# Side-chain swaps in a nanobody against ComFB

The target was competence protein ComFB from Syntrophomonadaceae.

Target sequence: MEYKLCNIAEQLVWQEIDNVLEQKPDACGCDKCRADIAAYALNKVKPQYVVSRKGEVFARTQSLENSFRVGLLVAITEAVEIVTAYPRHE

Starting nanobody, numbered sequentially along the chain: EVQLQASGGGFVQPGGSLRLSCAASGSLSSIKAVGWFRQAPGKEREFVSAIILSGIRLSYYADSVKGRFTISRDNSKNTVYLQMNSLRAEDTATYYCAPYTAEYYDLRDLYWGQGTQVTVSS

In silico complex, binder last:
Amino acid sequence: MEYKLCNIAEQLVWQEIDNVLEQKPDACGCDKCRADIAAYALNKVKPQYVVSRKGEVFARTQSLENSFRVGLLVAITEAVEIVTAYPRHE
Amino acid sequence: EVQLQASGGGFVQPGGSLRLSCAASGSLSSIKAVGWFRQAPGKEREFVSAIILSGIRLSYYADSVKGRFTISRDNSKNTVYLQMNSLRAEDTATYYCAPYTAEYYDLRDLYWGQGTQVTVSS
């Protein structure tokens, strides 16, 4: 049985970026800008490492994610403002 | 340190509306966001909605409430509101609001207060 180290913040950031970009139509949503936004936001929040193994359910970590979700949304919003001002796509 | 107090709960029939208030003891300018959460008996606390107060004012909703709930801020009263429309029985819970700054990532260290009870029942 193998154990895998996972950062839940990385999984959540991709889901939450779309929520922020929906509300900011002047922001660039290309793959590079999305990656820059994710990197910026992930560097502004505490990592949420968990050990994943056979039989572990995502639902047990959701209560921790709810407290983290608002902070992640703040970090993503700040990241979108920066990336929109200084885009680095092509 | 700014404290937040949720109020405005009550009894309402399915399909009805209710407006919750989250009042700050001081200025909201020190807070980056306000989040609404709810907890039904025997269930874990879940995210409902959030409003970003720093920078561009953006609003976020859990999928279960999107299109029915609206979060807003009263610029003159240091108060955040949660307008709840088309209420359903599954919306029955104690509702809490909490402040967020960059320094708080662990709910175990946050004060949630008493919350406000919302009961949706015929």

Every structure and binding effect here came from computation rather than measurement.

## Trial 1: A33P + L58S + Y105G + L107K

Given A33P + L58S + Y105G + L107K, the binder was predicted to bind worse. Its L58, in CDR2, had rested on the target's Q23, while Y105 and L107, in CDR3, had met the target's K46 and S67. A33, in CDR1, had only grazed the target. The variant could not be placed with confidence, so I can only suggest that it gave up too much packing at once. The starting design stayed.

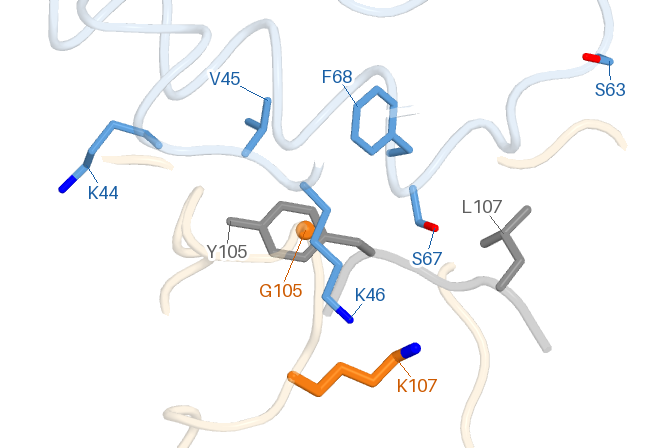
Y105G + L107K near the target's K46 and S67, with old side chains gray, new ones orange and target residues blue. Dashes in these pictures mark polar contacts in a single prediction; a bond that most other predictions lack is treated as absent in the text.

## Trial 2: I52S + G55N + Y100N + Y105E

I52S + G55N + Y100N + Y105E had a roughly neutral influence on predicted binding. The binder's E105 formed a salt bridge with the target's K46, where tyrosine had packed. S52 traded the target's V74 for T77, N100 kept V70 but lost G71, and N55 merely brushed E81. Elsewhere, the binder's Y60 lost its hydrogen bond to the target's T77. Gains and losses may have cancelled, and nothing was kept.

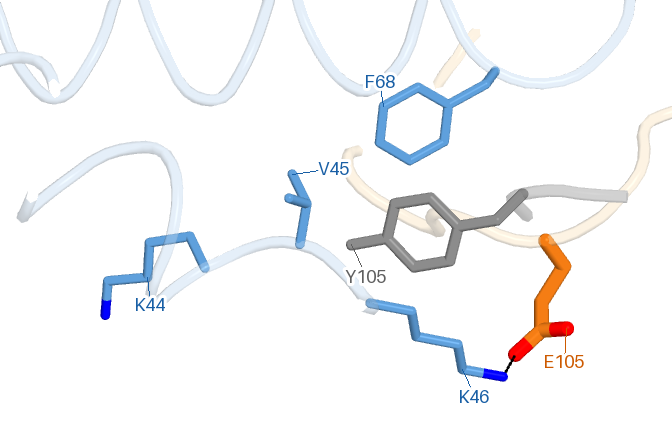
Y105E beside the target's K44, V45, K46 and F68.

## Trial 3: D106Q + L107P

The binder was altered by D106Q + L107P, and its predicted grip tightened. Neither new side chain did much directly: Q106 grazed the target's K46, and P107 touched S67 less than leucine had. But the pose shifted, and the binder's framework gained packing from F37 to the target's S67 and a backbone hydrogen bond from F47 to S63, while losing other contacts.

Proline restricts the backbone, so a reshaped CDR3 is a plausible explanation. Both swaps went into the best design so far.

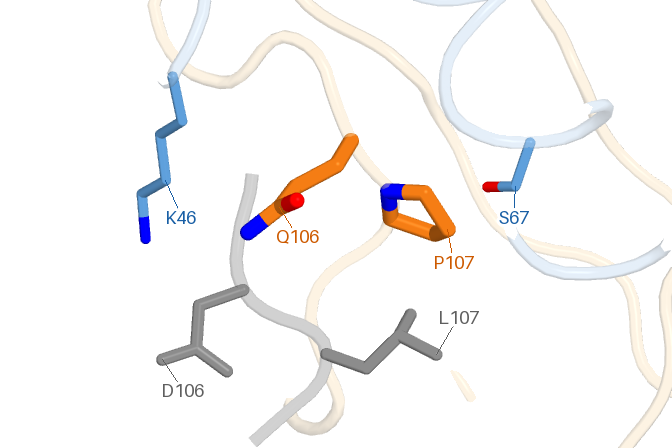
D106Q + L107P near the target's K46 and S67, with the old binder laid onto the new pose.

## Trial 4: Y100I + T101S

The way I saw it, Y100I + T101S was a non-event for predicted binding. In the best design so far, Y100 hydrogen-bonded to the target's S67 and packed on V70 and G71. Isoleucine, with no hydroxyl, kept only V70, and S101 just reached G71. The binder's Y105 made new hydrogen bonds to the target's Q48 and S67, perhaps compensating. The pair was set aside.

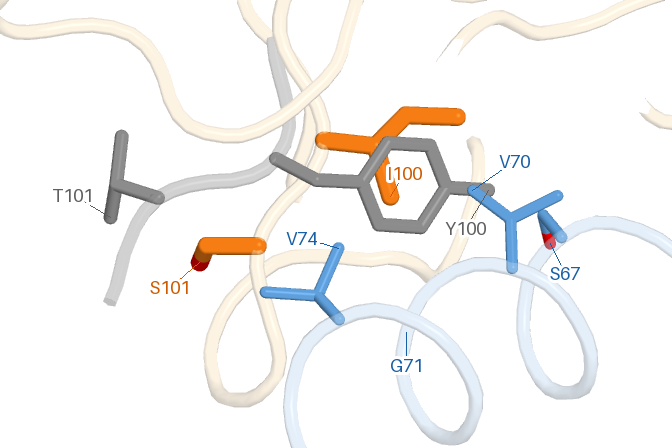
Y100I + T101S facing the target's S67, V70, G71 and V74.

## Trial 5: G55L + L58A + Q106E + P107H

For predicted binding, G55L + L58A + Q106E + P107H was detrimental. The binder's L55 reached the target's E78, but A58 lost leucine's contact with L73, and E106 and H107 found no steady partner. The pose moved too. I suspect the lost hydrophobic contact and the lost proline, although four simultaneous swaps left that open. None was kept.

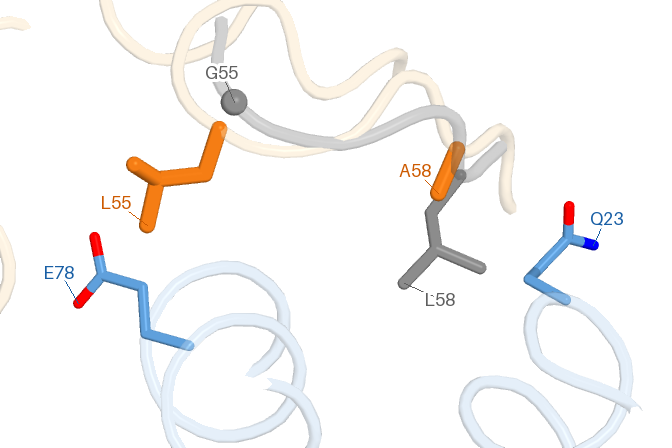
G55L + L58A with the target's Q23 and E78, the old binder laid onto the new pose.

## Trial 6: A50V + L58V + T101P + Y105R

A50V + L58V + T101P + Y105R greatly weakened predicted binding. The binder's Y105 had lain across the target's K44, V45, G71, V74 and A75 and hydrogen-bonded to E78. Arginine only skimmed K46, perhaps discouraged by the neighbouring lysines. In a shifted pose, V58 met the target's T77 instead of L73, V50 still touched V70, and P101 had no steady contact. Losing the broad tyrosine footprint probably mattered, and the set was dropped.

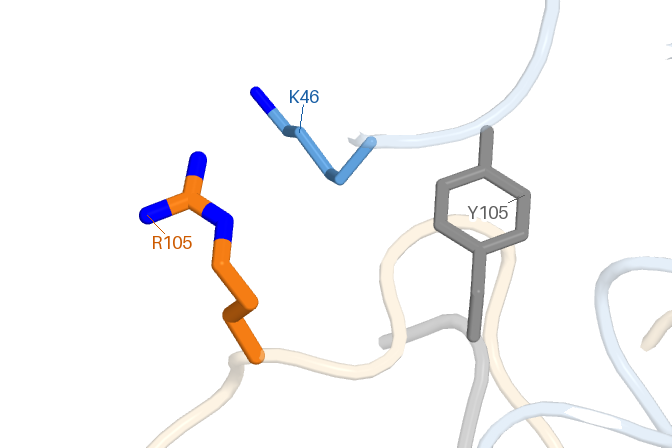
Y105R near the target's K46, with the old binder laid onto the new pose.

## Trial 7: I56V + Y100F + T101V + Y105F

With I56V + Y100F + T101V + Y105F, the binder was expected to bind worse. Both phenylalanines still packed, but without hydroxyls, F100 lost the hydrogen bonds to the target's S67 and F105 lost the one to E78. F105 now covered just F68 and G71. The shorter V56 traded the target's V20 for K24, and V101 remained out of contact. Rings alone apparently did not suffice here, and the swaps were discarded.

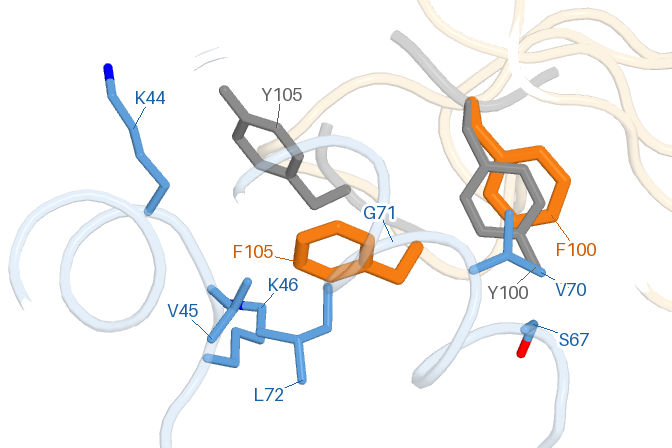
Y100F + Y105F among the target's K44, K46, S67, V70 and G71.

## Trial 8: S54A + Y100P

S54A + Y100P disfavored binding in the prediction. A54 lost a faint contact with the target's T77, and P100 kept only V70. Isoleucine had kept just that contact without a net penalty, so proline's backbone constraint may have been the difference. The pose shifted, and the binder's I56 and L58 let go of the target's Q23 and L73. The best design so far stood.

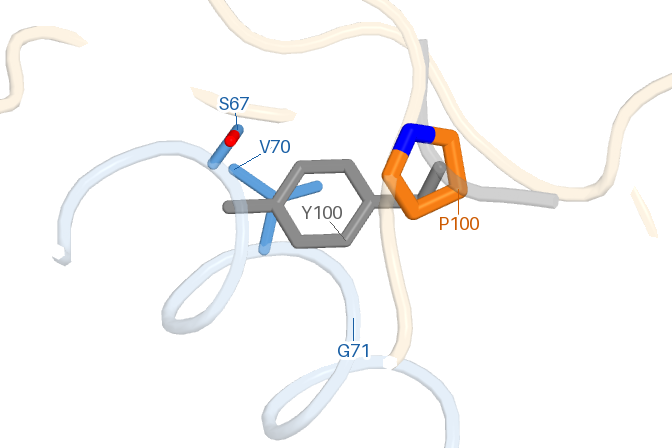
Y100P near the target's S67, V70 and G71, with the old binder laid onto the new pose.

## Trial 9: R57K + Y100I

The binder received R57K + Y100I, and its predicted grip stayed about as it was. K57 preserved the hydrogen bond to the target's Q23, which used the backbone and so did not need arginine. I100 again packed only on V70. The binder's E103 gained a salt bridge with the target's K44 as Y105 withdrew from that residue, apparently an even trade. The pair was not adopted.

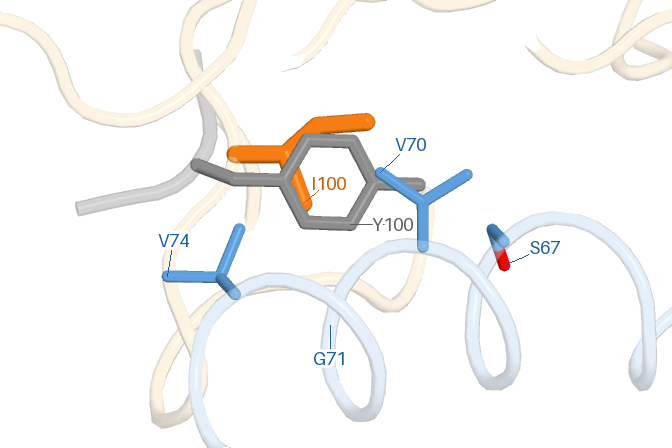
Y100I facing the target's S67, V70, G71 and V74.

## Trial 10: I31L + G55S + R57K + Y100I

As I read it, I31L + G55S + R57K + Y100I was a gain for predicted binding. I100 still sat on the target's V70, while K57 now only brushed Q23. Since those swaps had been neutral together, the other pair drew my attention.

Position 31 made no steady contact before or after. S55, however, hydrogen-bonded to the target's E81, which glycine had only approached, and the neighbouring I56 gained the target's V80. A small hydroxyl suits a carboxylate, making G55S the likelier contributor, though it was not isolated. All four entered the best design so far.

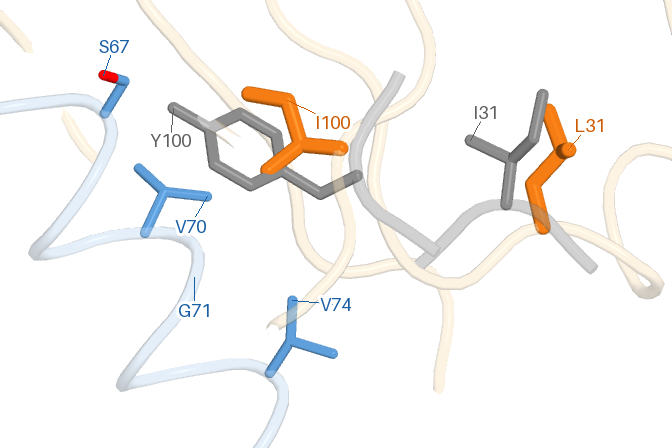
I31L + Y100I, drawn with the target's S67, V70, G71 and V74.

## Trial 11: I52F + Y105F

For modelled binding, I52F + Y105F was harmful. F52 spread from the target's T77 onto V70, L73 and V74, so extra contact was no guarantee of a gain. F105 packed on the target's S67, F68 and G71 but lost tyrosine's backbone hydrogen bond to S67. That loss, or crowding at position 52, could have been responsible. Neither swap was kept.

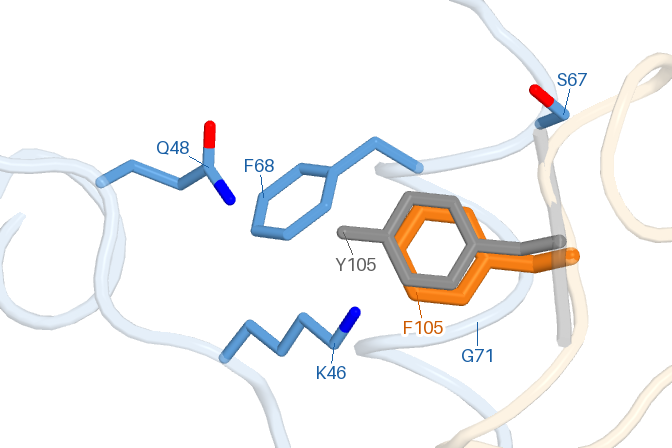
Y105F beside the target's Q48, S67, F68 and G71.

## Trial 12: K32Y + E103Q + Y105F + D109R

K32Y + E103Q + Y105F + D109R sharply weakened predicted binding. Y32, in CDR1, still packed on the target's V74 but could not replace lysine's salt bridge with E78. Q103 likewise gave up the bridge with the target's K44. F105 scarcely reached S67 and F68, and R109 lost aspartate's light touch on K46. Eroding charge complementarity in several places probably hurt, and the set was rejected.

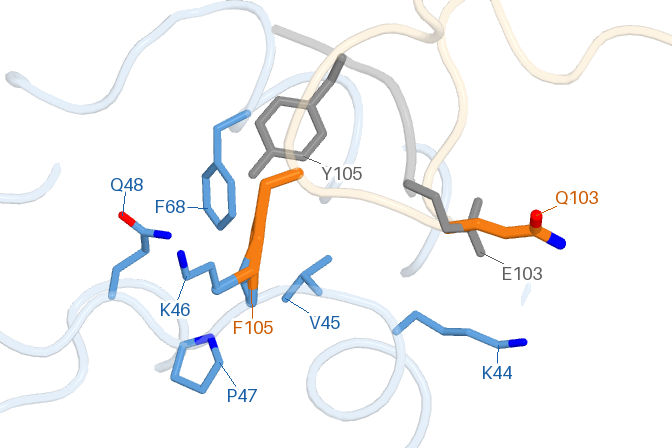
E103Q + Y105F near the target's K44, K46 and F68, with the old binder laid onto the new pose.

## Trial 13: I52N + A102Y

Given I52N + A102Y, the binder was likely to bind worse, by the prediction. N52 added a hydrogen bond to the target's T77, and Y102 packed on K44 and A75, just as alanine had. The contacts did not explain the decline, though the larger ring had found no new partner. Both swaps were left behind.

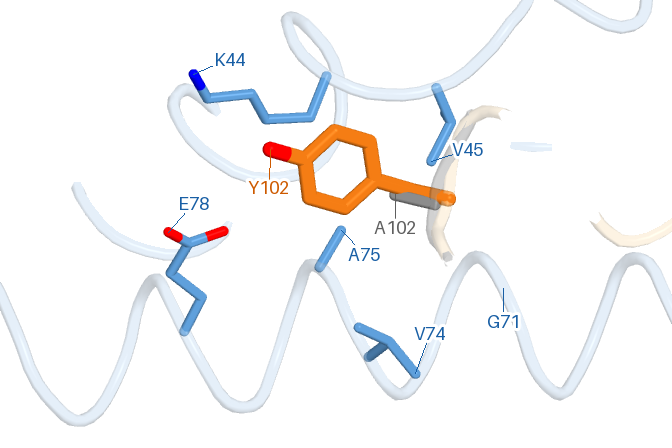
A102Y among the target's K44, V45, V74 and A75.

## Trial 14: T101S + Q106D

T101S + Q106D favored predicted binding. Serine grazed the target's G71, as threonine had, while D106 packed on L64, where glutamine had only brushed E65 and S67. The binder's F47 regained its backbone hydrogen bond to the target's S63, and Y105 traded its bond to S67 for one to Q48.

Shorter side chains may have let CDR3 settle differently. Both joined the best design so far, restoring the original aspartate, now beside P107.

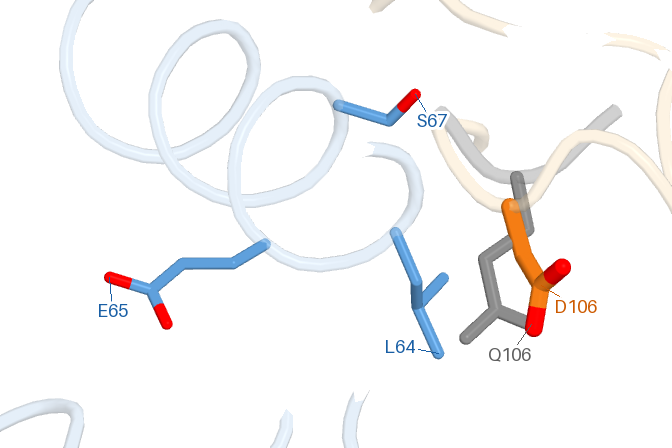
Q106D near the target's L64, E65 and S67.

## Trial 15: K57R + E103Q + Y104N + R108S

The binder was changed by K57R + E103Q + Y104N + R108S, leaving its predicted grip about the same. Positions 57, 104 and 108 had little or no contact either way. Q103 replaced the salt bridge to the target's K44 with a hydrogen bond to that residue's backbone. The bridge thus seemed replaceable, suggesting that E103Q alone did not explain trial 12. Nothing was carried forward.

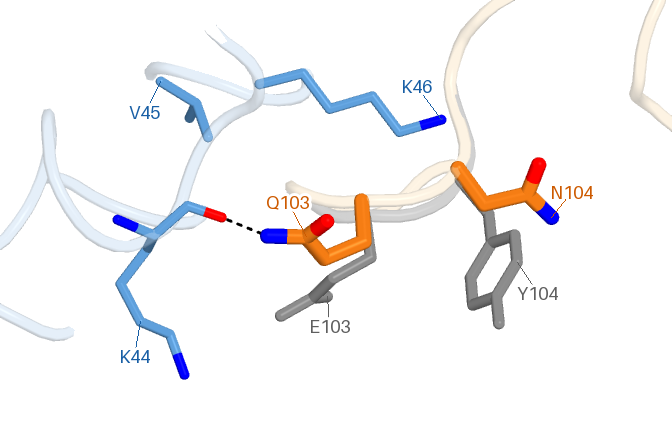
E103Q + Y104N beside the target's K44, V45 and K46.

## Trial 16: S55E + K57P + S101T + D109N

To my eye, S55E + K57P + S101T + D109N was a large loss for predicted binding. E55 lost serine's hydrogen bond to the target's E81, plausibly through repulsion between carboxylates. Between it and P57, the binder's I56 came away from the target's V20, K24 and T77. P57 and N109 lost faint contacts, while T101 only grazed the target's G71 and V74. Disruption of CDR2 seemed the likeliest cause, and the set was dropped.

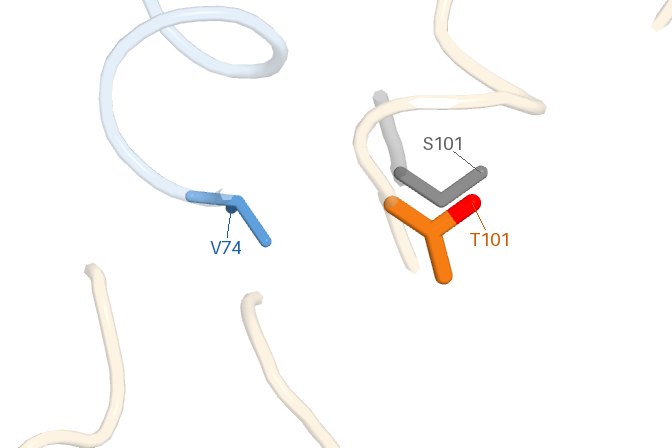
S101T near the target's V74.

## Trial 17: A50V + I52Q + S55H + D106L

For predicted binding, A50V + I52Q + S55H + D106L was strongly detrimental. Q52 hydrogen-bonded to the target's L73 backbone and T77, but H55 lost the bond to E81 and L106 left L64. V50 reached only the target's V70, as alanine had, while the binder's K32, F47 and Y60 each lost a contact. Larger side chains may have crowded the interface. None was kept.

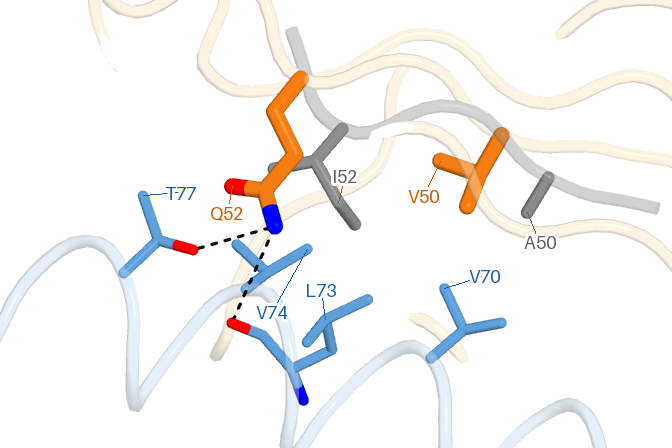
A50V + I52Q facing the target's V70, L73, V74 and T77.

## What ComFB wanted from a binder

The best design overall came from trial 14 and was predicted to bind far better than the start, with a confidently modelled interface. It carried I31L + G55S + R57K + Y100I + T101S + L107P.

Final sequence: EVQLQASGGGFVQPGGSLRLSCAASGSLSSLKAVGWFRQAPGKEREFVSAIILSSIKLSYYADSVKGRFTISRDNSKNTVYLQMNSLRAEDTATYYCAPISAEYYDPRDLYWGQGTQVTVSS

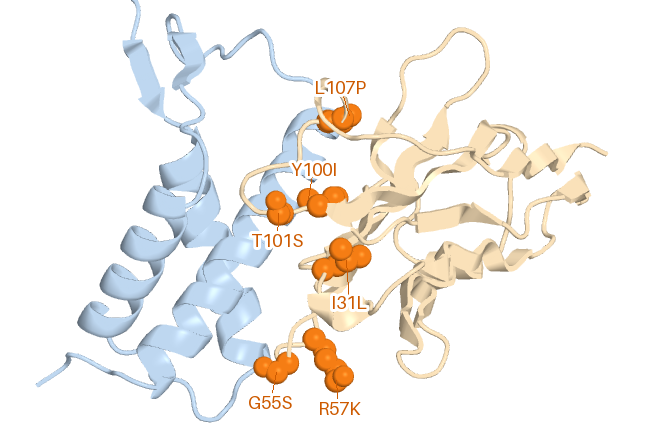
The final complex, with the target pale blue, the binder pale orange and side chains that differ from the start as orange spheres.

The predictions favored hydrophobic cover for the target's helical surface. The binder's F47, A50, Y60 and I100 gathered around the target's V70, I52 met L73, and I56 and L58 covered V20, with I56 also reaching T77 and V80.

Around that core, they favored matched polar partners: the binder's K32 for the target's E78, a small hydroxyl at 55 for E81, and glutamate or glutamine at 103 for K44. In CDR3, they favored tyrosine at 105, against the target's Q48, S67 and F68, along with S101, D106 and P107.

They disfavored designs that enlarged A50, shortened L58, put phenylalanine at 105, replaced D109, or put leucine, glutamate or histidine at 55. Those swaps always came with others, so each warning remains an inference.